User: The target is an NADPH-dependent FMN reductase-like domain-containing protein from Bacillales: MSENKLTITAICGSLREGSFNRRVLKAMEELAPKHWEIHHVDISAIPLYNSDIESHGDPQSVVELKESIRTADGVLIVTPEYNMGIPGVLKNALDWASRPARSSVLIQKPFAIAGATPGSGGTAQSQAQVRQTLLAMNAYTMPGPKVLIGSVHEKLNETTGELVDEATLRHLEKFLIAFEQWILIFKQS

The starting minibinder is: MMSLAEAIEAIVQRYARYIELVVAFAKEHDIDEDTLDEKVQQLLGRLREDIREEREEHQRRALAQ

Computed backbone of the complex, before any changes:
């Protein structure tokens, strides 16, 4: 009945409510094919990774993160860049999700990464770190097209905060179509 | 139970599969050559590292017995 339905876990690497990367994720959700089910994961409640904590069982926020990833056909990350790198909260969430290493929910999971910054770099260095991290965790990250949104504050409606730049929106749509094709490769294999 | 050779074979096969899928995907999408090369080089580098880590783990197990 629900042919071609895809379940997507969405993770934003920024915690603050008005962040540019949350606005980009909202635009992606509106552009996504109608047959996608997008499940947002809140990483704000995840404690810093600590094997002593893990030894007593996963915190509920970690259980929820892992279950969302486990049941997803693909994971979409939209991340800022802090100090030329991956945000600490995002790295922490991935570190928890990678445990235990031999049965991690990340193994062979399709990922795609996008990011936005008011600067000119478009989160290129943060994304490189996320790609390296996911590779080490045996995830299958889509190589491209890349989404590196620079000068993002100039691409939003000043009043509503919505992403309105037409070239950016068209690129996001192409990115989402490519991500569906990436996911389908692994569902068929 | 798995010999070192069998373990290395499994690692190589996993990375070969991943590289094949990346290349096939790049043929269907307009991925620039530098991006494709970067991804393939990252996979080859990780393959080398995974083999090294597997050899070290096998040596550690042998010493523990």
């Amino acid at each position: 009945m629900s042919e071609n339905k895809l379940t997507i876990t969405a993770i934003c690497g920024s915690l603050r409510e008005g962040s540019f990367n949350r606005r980009v994720l909202k635009a992606m959700e509106e552009l996504a094919p109608k047959h996608w089910e997008i499940h947002h994961v809140d990483i704000s409640a995840i404690p810093l990774y600590n094997s002593d904590i893990e030894s007593h069982g996963d915190p509920q926020s970690v259980v929820e993160l892992k279950e969302s990833i486990r049941t997803a056909d693909g994971v979409l990350i939209v991340t800022p860049e802090y100090n030329m790198g991956i945000p600490g909260v995002l790295k922490n969430a991935l570190d928890w999700a990678s445990r235990p290493a031999r049965s991690s929910v990340l193994i062979q999971k399709p990922f795609a990464i996008a990011g936005a910054t008011p600067g000119s770099g478009g989160t290129a260095q943060s994304q490189a770190q996320v790609r390296q991290t996911l590779l080490a965790m045996n995830a299958y990250t889509m190589p491209g097209p890349k989404v590196l949104i620079g000068s993002v504050h100039e691409k939003l409606n000043e009043t509503t905060g919505e992403l309105v730049d037409e070239a950016t929106l068209r690129h996001l749509e192409k990115f989402l179509i490519a991500f569906e094709q990436w996911i389908l490769i692994f569902k068929q294999s | 139970m798995m010999s070192l050779a069998e373990a290395i074979e499994a690692i190589v096969q996993r990375y070969a599969r991943y590289i094949e899928l990346v290349v096939a995907f790049a043929k269907e999408h307009d991925i620039d050559e530098d991006t494709l090369d970067e991804k393939v080089q990252q996979l080859l580098g990780r393959l080398r590292e995974d083999i090294r880590e597997e050899r070290e783990e096998h040596q550690r197990r042998a010493l523990a017995q």

Where is the site?

Model: It spans target helix residues, including Leu135 and Trp182, and loop residues, notably Asn138 to Lys146. Residues numbered above 65 are the target's; the others named here are the binder's. All structures and effects are computed, with no experimental confirmation.

User: Ala7 has no steady target contact, while Lys39 touches Pro143 and hydrogen-bonds to the Thr141 backbone. What affinity change is expected for p.Ala7Glu/p.Lys39Tyr?

Model: A large predicted increase, making this design the parent for further mutations. Tyr39 keeps the hydrogen bond and rests against Arg131, Thr141 and Pro143, though Arg14 and Arg17 lose their hydrogen bonds. Glu7 makes no lasting contact, so the ring's fit probably explains the gain, but neither mutation is isolated.

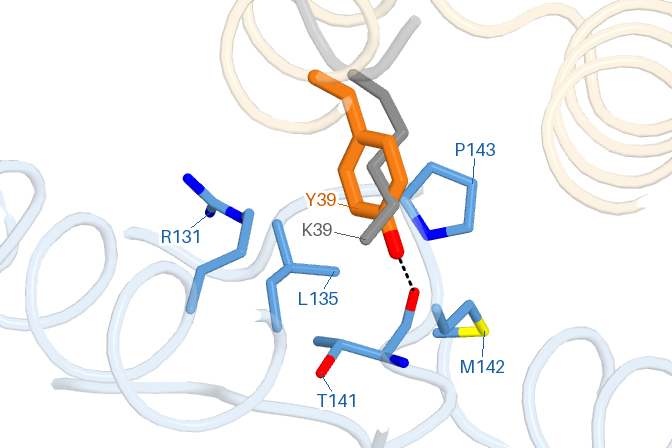
p.Lys39Tyr, old side chain gray and new orange, with target Arg131, Thr141 and Pro143 in blue. In every panel, a dashed line is a polar contact in that particular model; the discussion ignores those that don't recur across predictions.

User: Glu38 forms a salt bridge with Lys146. Tighter or looser binding after p.Glu38Ala?

Model: Neither, really, in the prediction, so the parent stays. The bridge goes, as do Tyr39's side-chain contacts with Arg131 and Thr141, apart from its hydrogen bond. The charge pair seems dispensable.

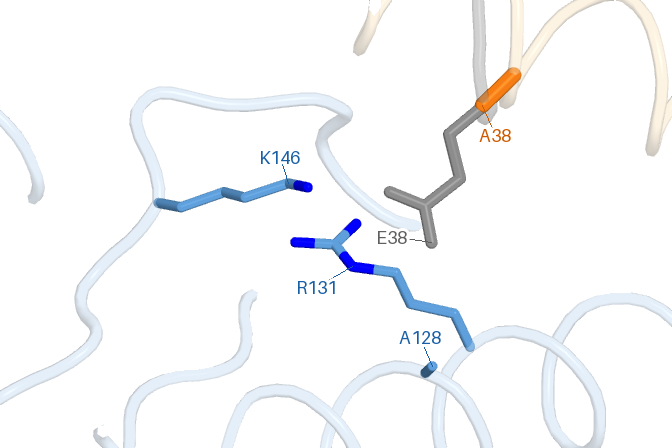
p.Glu38Ala with target Arg131 and Lys146.

User: Characterise the effect of p.Glu38Asp, which shortens that bridging side chain.

Model: Neutral: predicted binding is essentially unaltered. Aspartate keeps the charge but loses the bridge, again suggesting that it adds little.

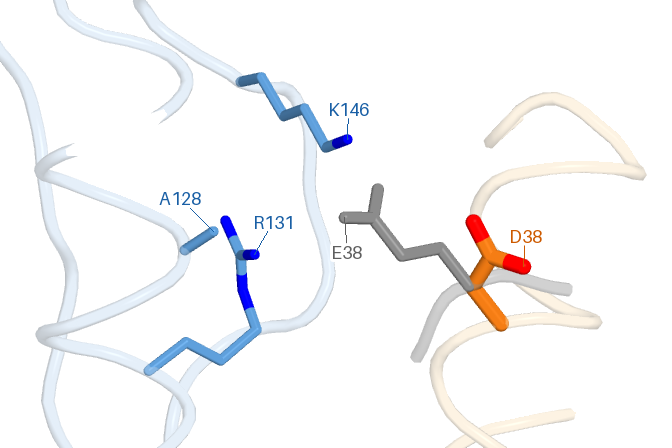
p.Glu38Asp with target Arg131 and Lys146.

User: Asp50 grazes Asn138. Which binds more tightly, p.Asp50Thr or the parent?

Model: Neither; they look equivalent as modelled. Thr50 has no stable contact. Arg46 gains a hydrogen bond to the Ala136 backbone while Glu38 loses its bridge. Position 50 appears peripheral, and the parent stands.

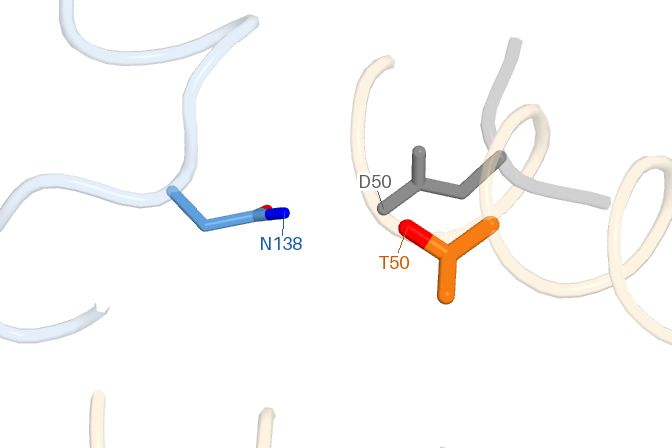
p.Asp50Thr with target Asn138.

User: Tyr39 lies against Arg131, Thr141 and Pro143. How should affinity change with p.Tyr39Glu?

Model: A decrease is predicted. Glutamate still touches Pro143 and forms a salt bridge with Arg131, but that apparently cannot replace the ring and its hydrogen bond to Thr141.

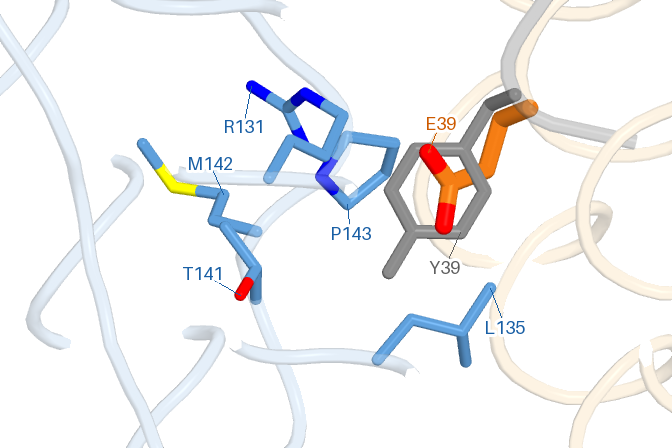
p.Tyr39Glu with target Arg131, Thr141 and Pro143.

User: Tighter or looser after p.Glu38His/p.Tyr39Thr, replacing both Lys146's partner and that ring?

Model: Looser, by prediction. His38 makes no steady contact, Thr39 reaches only Pro143, and Val22 loses its contact with that proline. Since other mutations at 38 are neutral, losing tyrosine is the likelier cause, though this design cannot separate them.

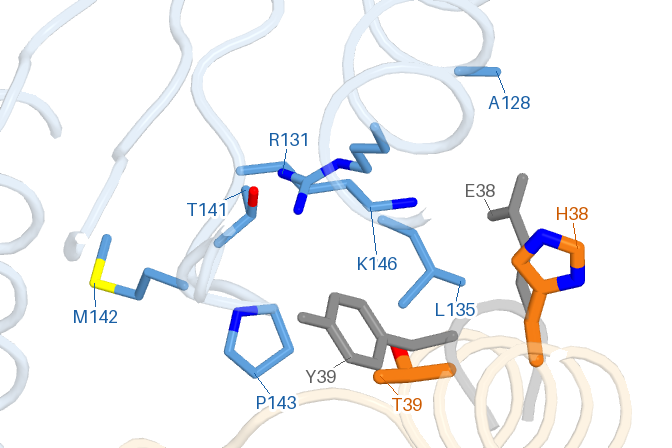
p.Glu38His/p.Tyr39Thr with target Thr141, Pro143 and Lys146.

User: How would you characterise p.Tyr39Trp, which puts a larger aromatic in place of Thr141's hydrogen-bond partner?

Model: Unfavourable: modelled binding suffers, so Tyr39 stays. Tryptophan meets Arg131, Leu135 and Pro143 but lacks the Thr141 bond. Elsewhere, Arg14 bonds to Asn138 and Glu38's bridge disappears. Every replacement for tyrosine loses the backbone bond, suggesting that its hydroxyl matters alongside its ring.

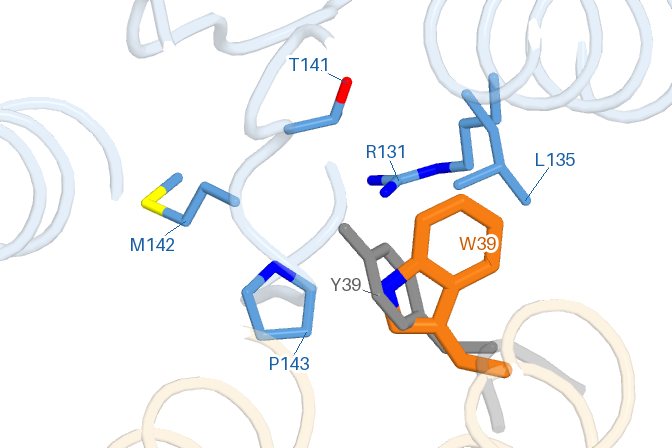
p.Tyr39Trp with target Arg131, Leu135, Thr141 and Pro143.

User: Glu57 only brushes Arg102. Which binds more tightly, p.Glu57Asp or the parent?

Model: Neither; the predictions are comparable, and Glu57 stays. The shorter aspartate loses a contact that probably contributes little.

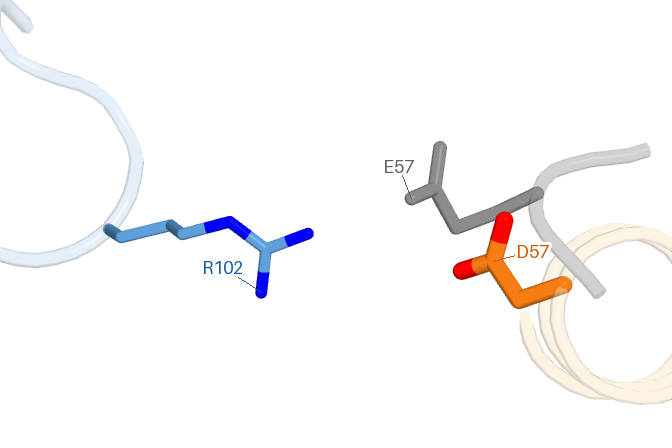
p.Glu57Asp with target Arg102.

User: Gln42 sits against Leu135. What is the expected affinity change for p.Gln42Gly?

Model: A predicted increase, and this becomes the parent. Glycine hardly reaches Leu135, but Tyr15 now hydrogen-bonds to Asn138, and Arg46 to the Ala136 backbone. Val22 trades Pro143 for Trp182, while Thr35 and Glu38 let go of Lys146. Glycine usually destabilises helices, yet removing the side chain may let the binder settle better around Leu135.

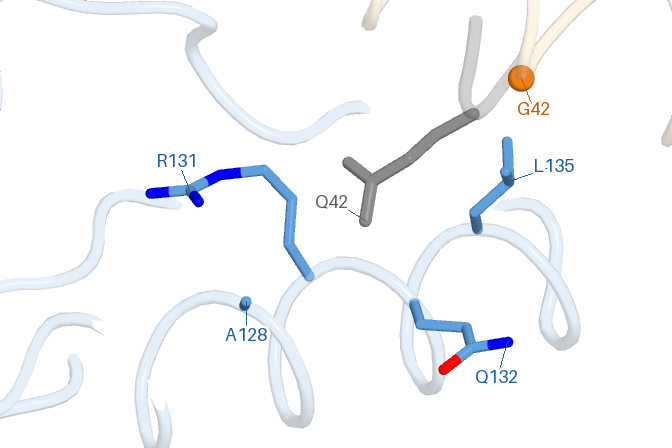
p.Gln42Gly with target Arg131, Gln132 and Leu135.

User: Leu43 now just skims Leu135. Tighter or looser after p.Leu43Val?

Model: Neither, as computed, so Leu43 stays. Valine's contact is equally marginal, which may explain the tolerance. Arg46 gains a hydrogen bond to Asn138 without evident benefit.

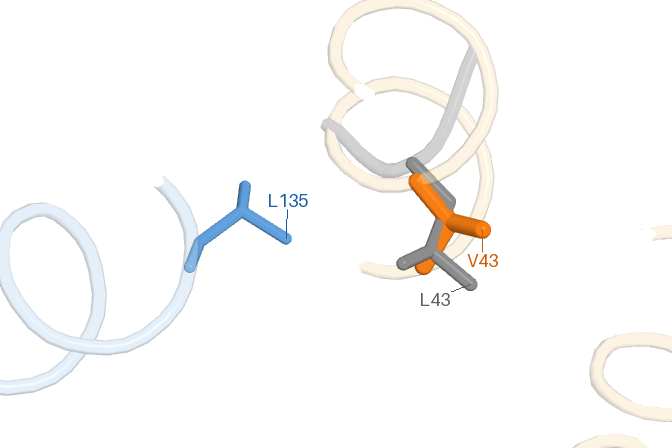
p.Leu43Val with target Leu135.

User: Gly42 scarcely meets Leu135. Characterise the effect of p.Gly42Arg.

Model: Unfavourable: predicted binding weakens. Arginine leans on Leu135, and the hydrogen bonds from Tyr15 to Asn138 and Arg46 to Ala136 vanish. Both glutamine and arginine trail glycine, suggesting that a long side chain props the surfaces apart.

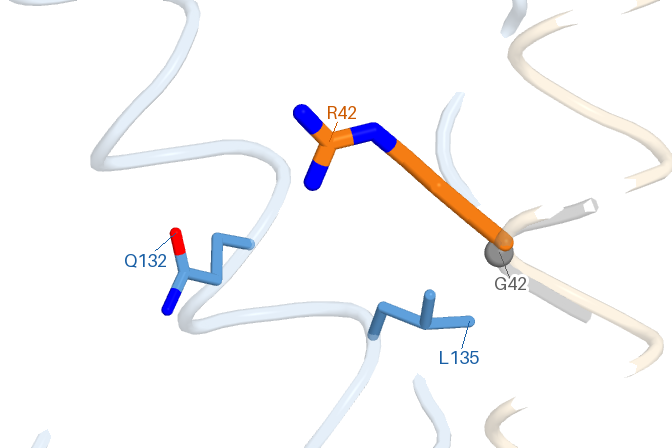
p.Gly42Arg with target Gln132 and Leu135.

User: Phe25 nestles among Met142, Pro143, Ala178, Gln181, Trp182 and Ile185, while Leu43 grazes Leu135. Which binds more tightly, p.Phe25Met/p.Leu43Trp or the parent?

Model: The parent is predicted to. Met25 adds Gly144 but loses Ala178, Gln181 and Ile185, and Trp43 remains marginal. Arg14, Arg17 and Leu21 gain contacts as Tyr18, Val22 and His29 lose some. Flexible methionine probably fills the hydrophobic pocket less well, although Trp43 may share the blame.

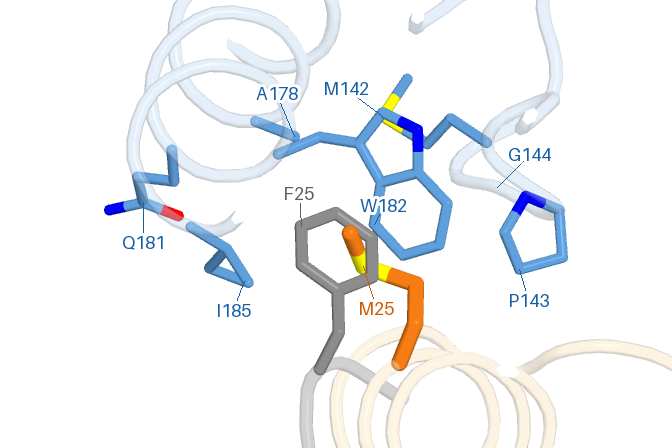
p.Phe25Met with target Met142, Pro143, Trp182 and Ile185.

User: Arg46 lies along Leu135 and Ala136, hydrogen-bonding to the latter's backbone. What affinity change is expected for p.Arg46His?

Model: A predicted decrease. Histidine touches both residues but loses the bond. Tyr15's hydrogen bond also goes, and Tyr18 and Val22 lose contacts, though His29 and Leu43 gain some. Histidine probably lacks the reach that lets arginine bond to the backbone.

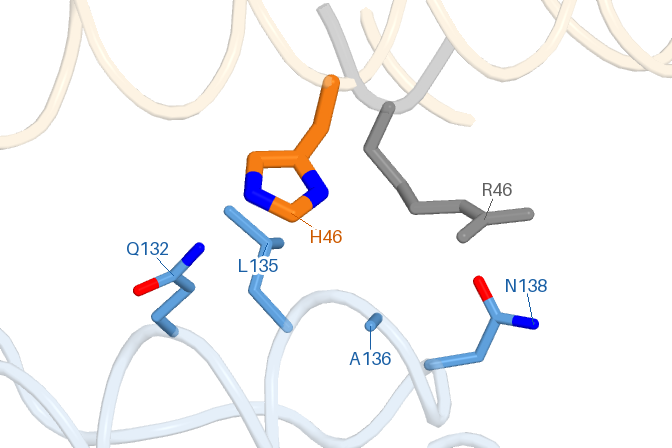
p.Arg46His with target Leu135, Ala136 and Asn138.

User: Ala5 makes no lasting target contact. Tighter or looser after p.Ala5Pro?

Model: Neither, in the prediction, and the parent stands. Pro5 is also off the interface. Proline can break helices but is probably tolerated this near the start of one.

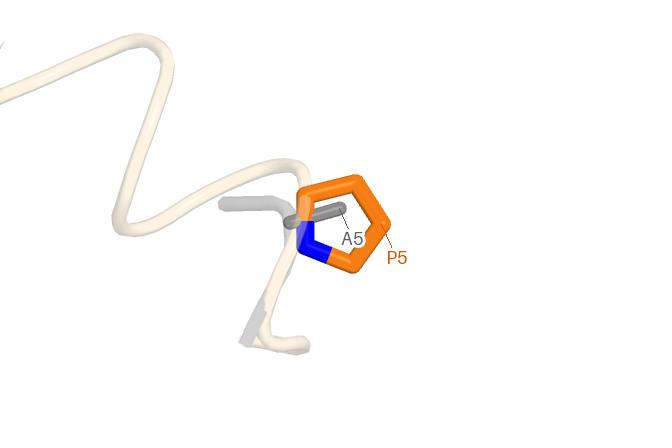
p.Ala5Pro, with no target residue close enough to draw.

User: His29 touches Ala178 and hydrogen-bonds to Gln181. Characterise the effect of p.His29Gln.

Model: Favourable: predicted binding improves, and the mutation is kept. Gln29 retains Ala178 but loses the hydrogen bond, while Ile31 gains contact with Pro143 and Glu57 with Arg102. These contacts do not clearly explain the gain.

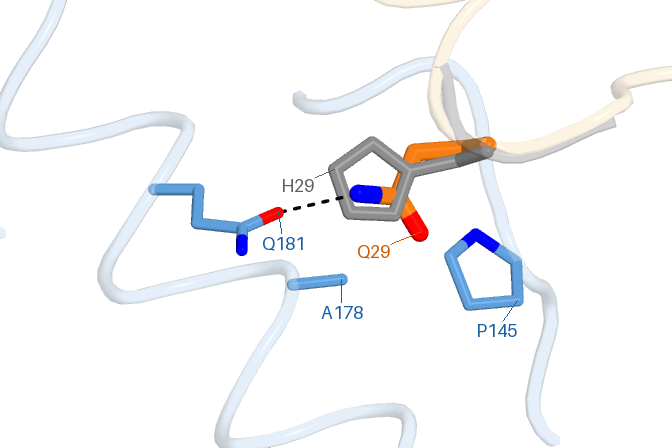
p.His29Gln with target Pro145, Ala178 and Gln181.

User: Which design is best overall?

Model: It is p.Ala7Glu/p.His29Gln/p.Lys39Tyr/p.Gln42Gly, with a confidently modelled interface and far better predicted binding than the start: MMSLAEEIEAIVQRYARYIELVVAFAKEQDIDEDTLDEYVQGLLGRLREDIREEREEHQRRALAQ

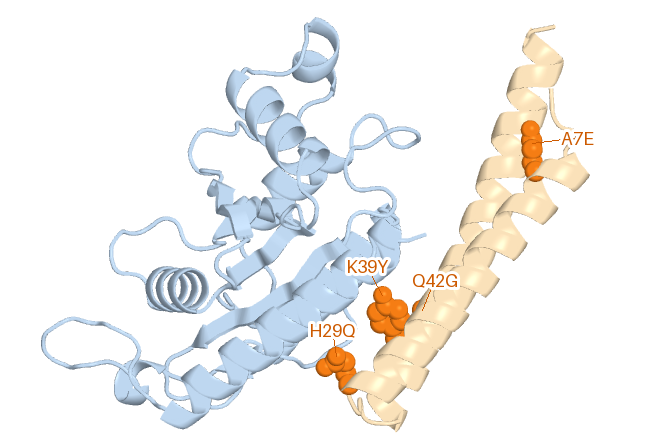
The final complex, target pale blue and binder pale orange, with mutated side chains as orange spheres.

User: What does this target want from a binder?

Model: The predictions favour a hydrophobic face on the binder's first helix. Tyr18, Leu21, Val22 and Phe25 cover the target patch around Trp182, Ile185 and Phe186, flanked by Tyr15 bonding to Asn138 and by glutamine rather than histidine at 29.

On the second helix, they favour side chains that both cover the surface and hydrogen-bond to the target backbone: Tyr39 at Thr141 and Arg46 at Ala136. Between them, Gly42 appears to leave room for Leu135.

They disfavour long side chains at 42, glutamate or tryptophan at 39, histidine at 46 and, less certainly, losing the ring at 25. The single mutations at 5, 38, 43, 50 and 57 change little, and the salt bridges tested with Lys146 and Arg131 show no evident advantage.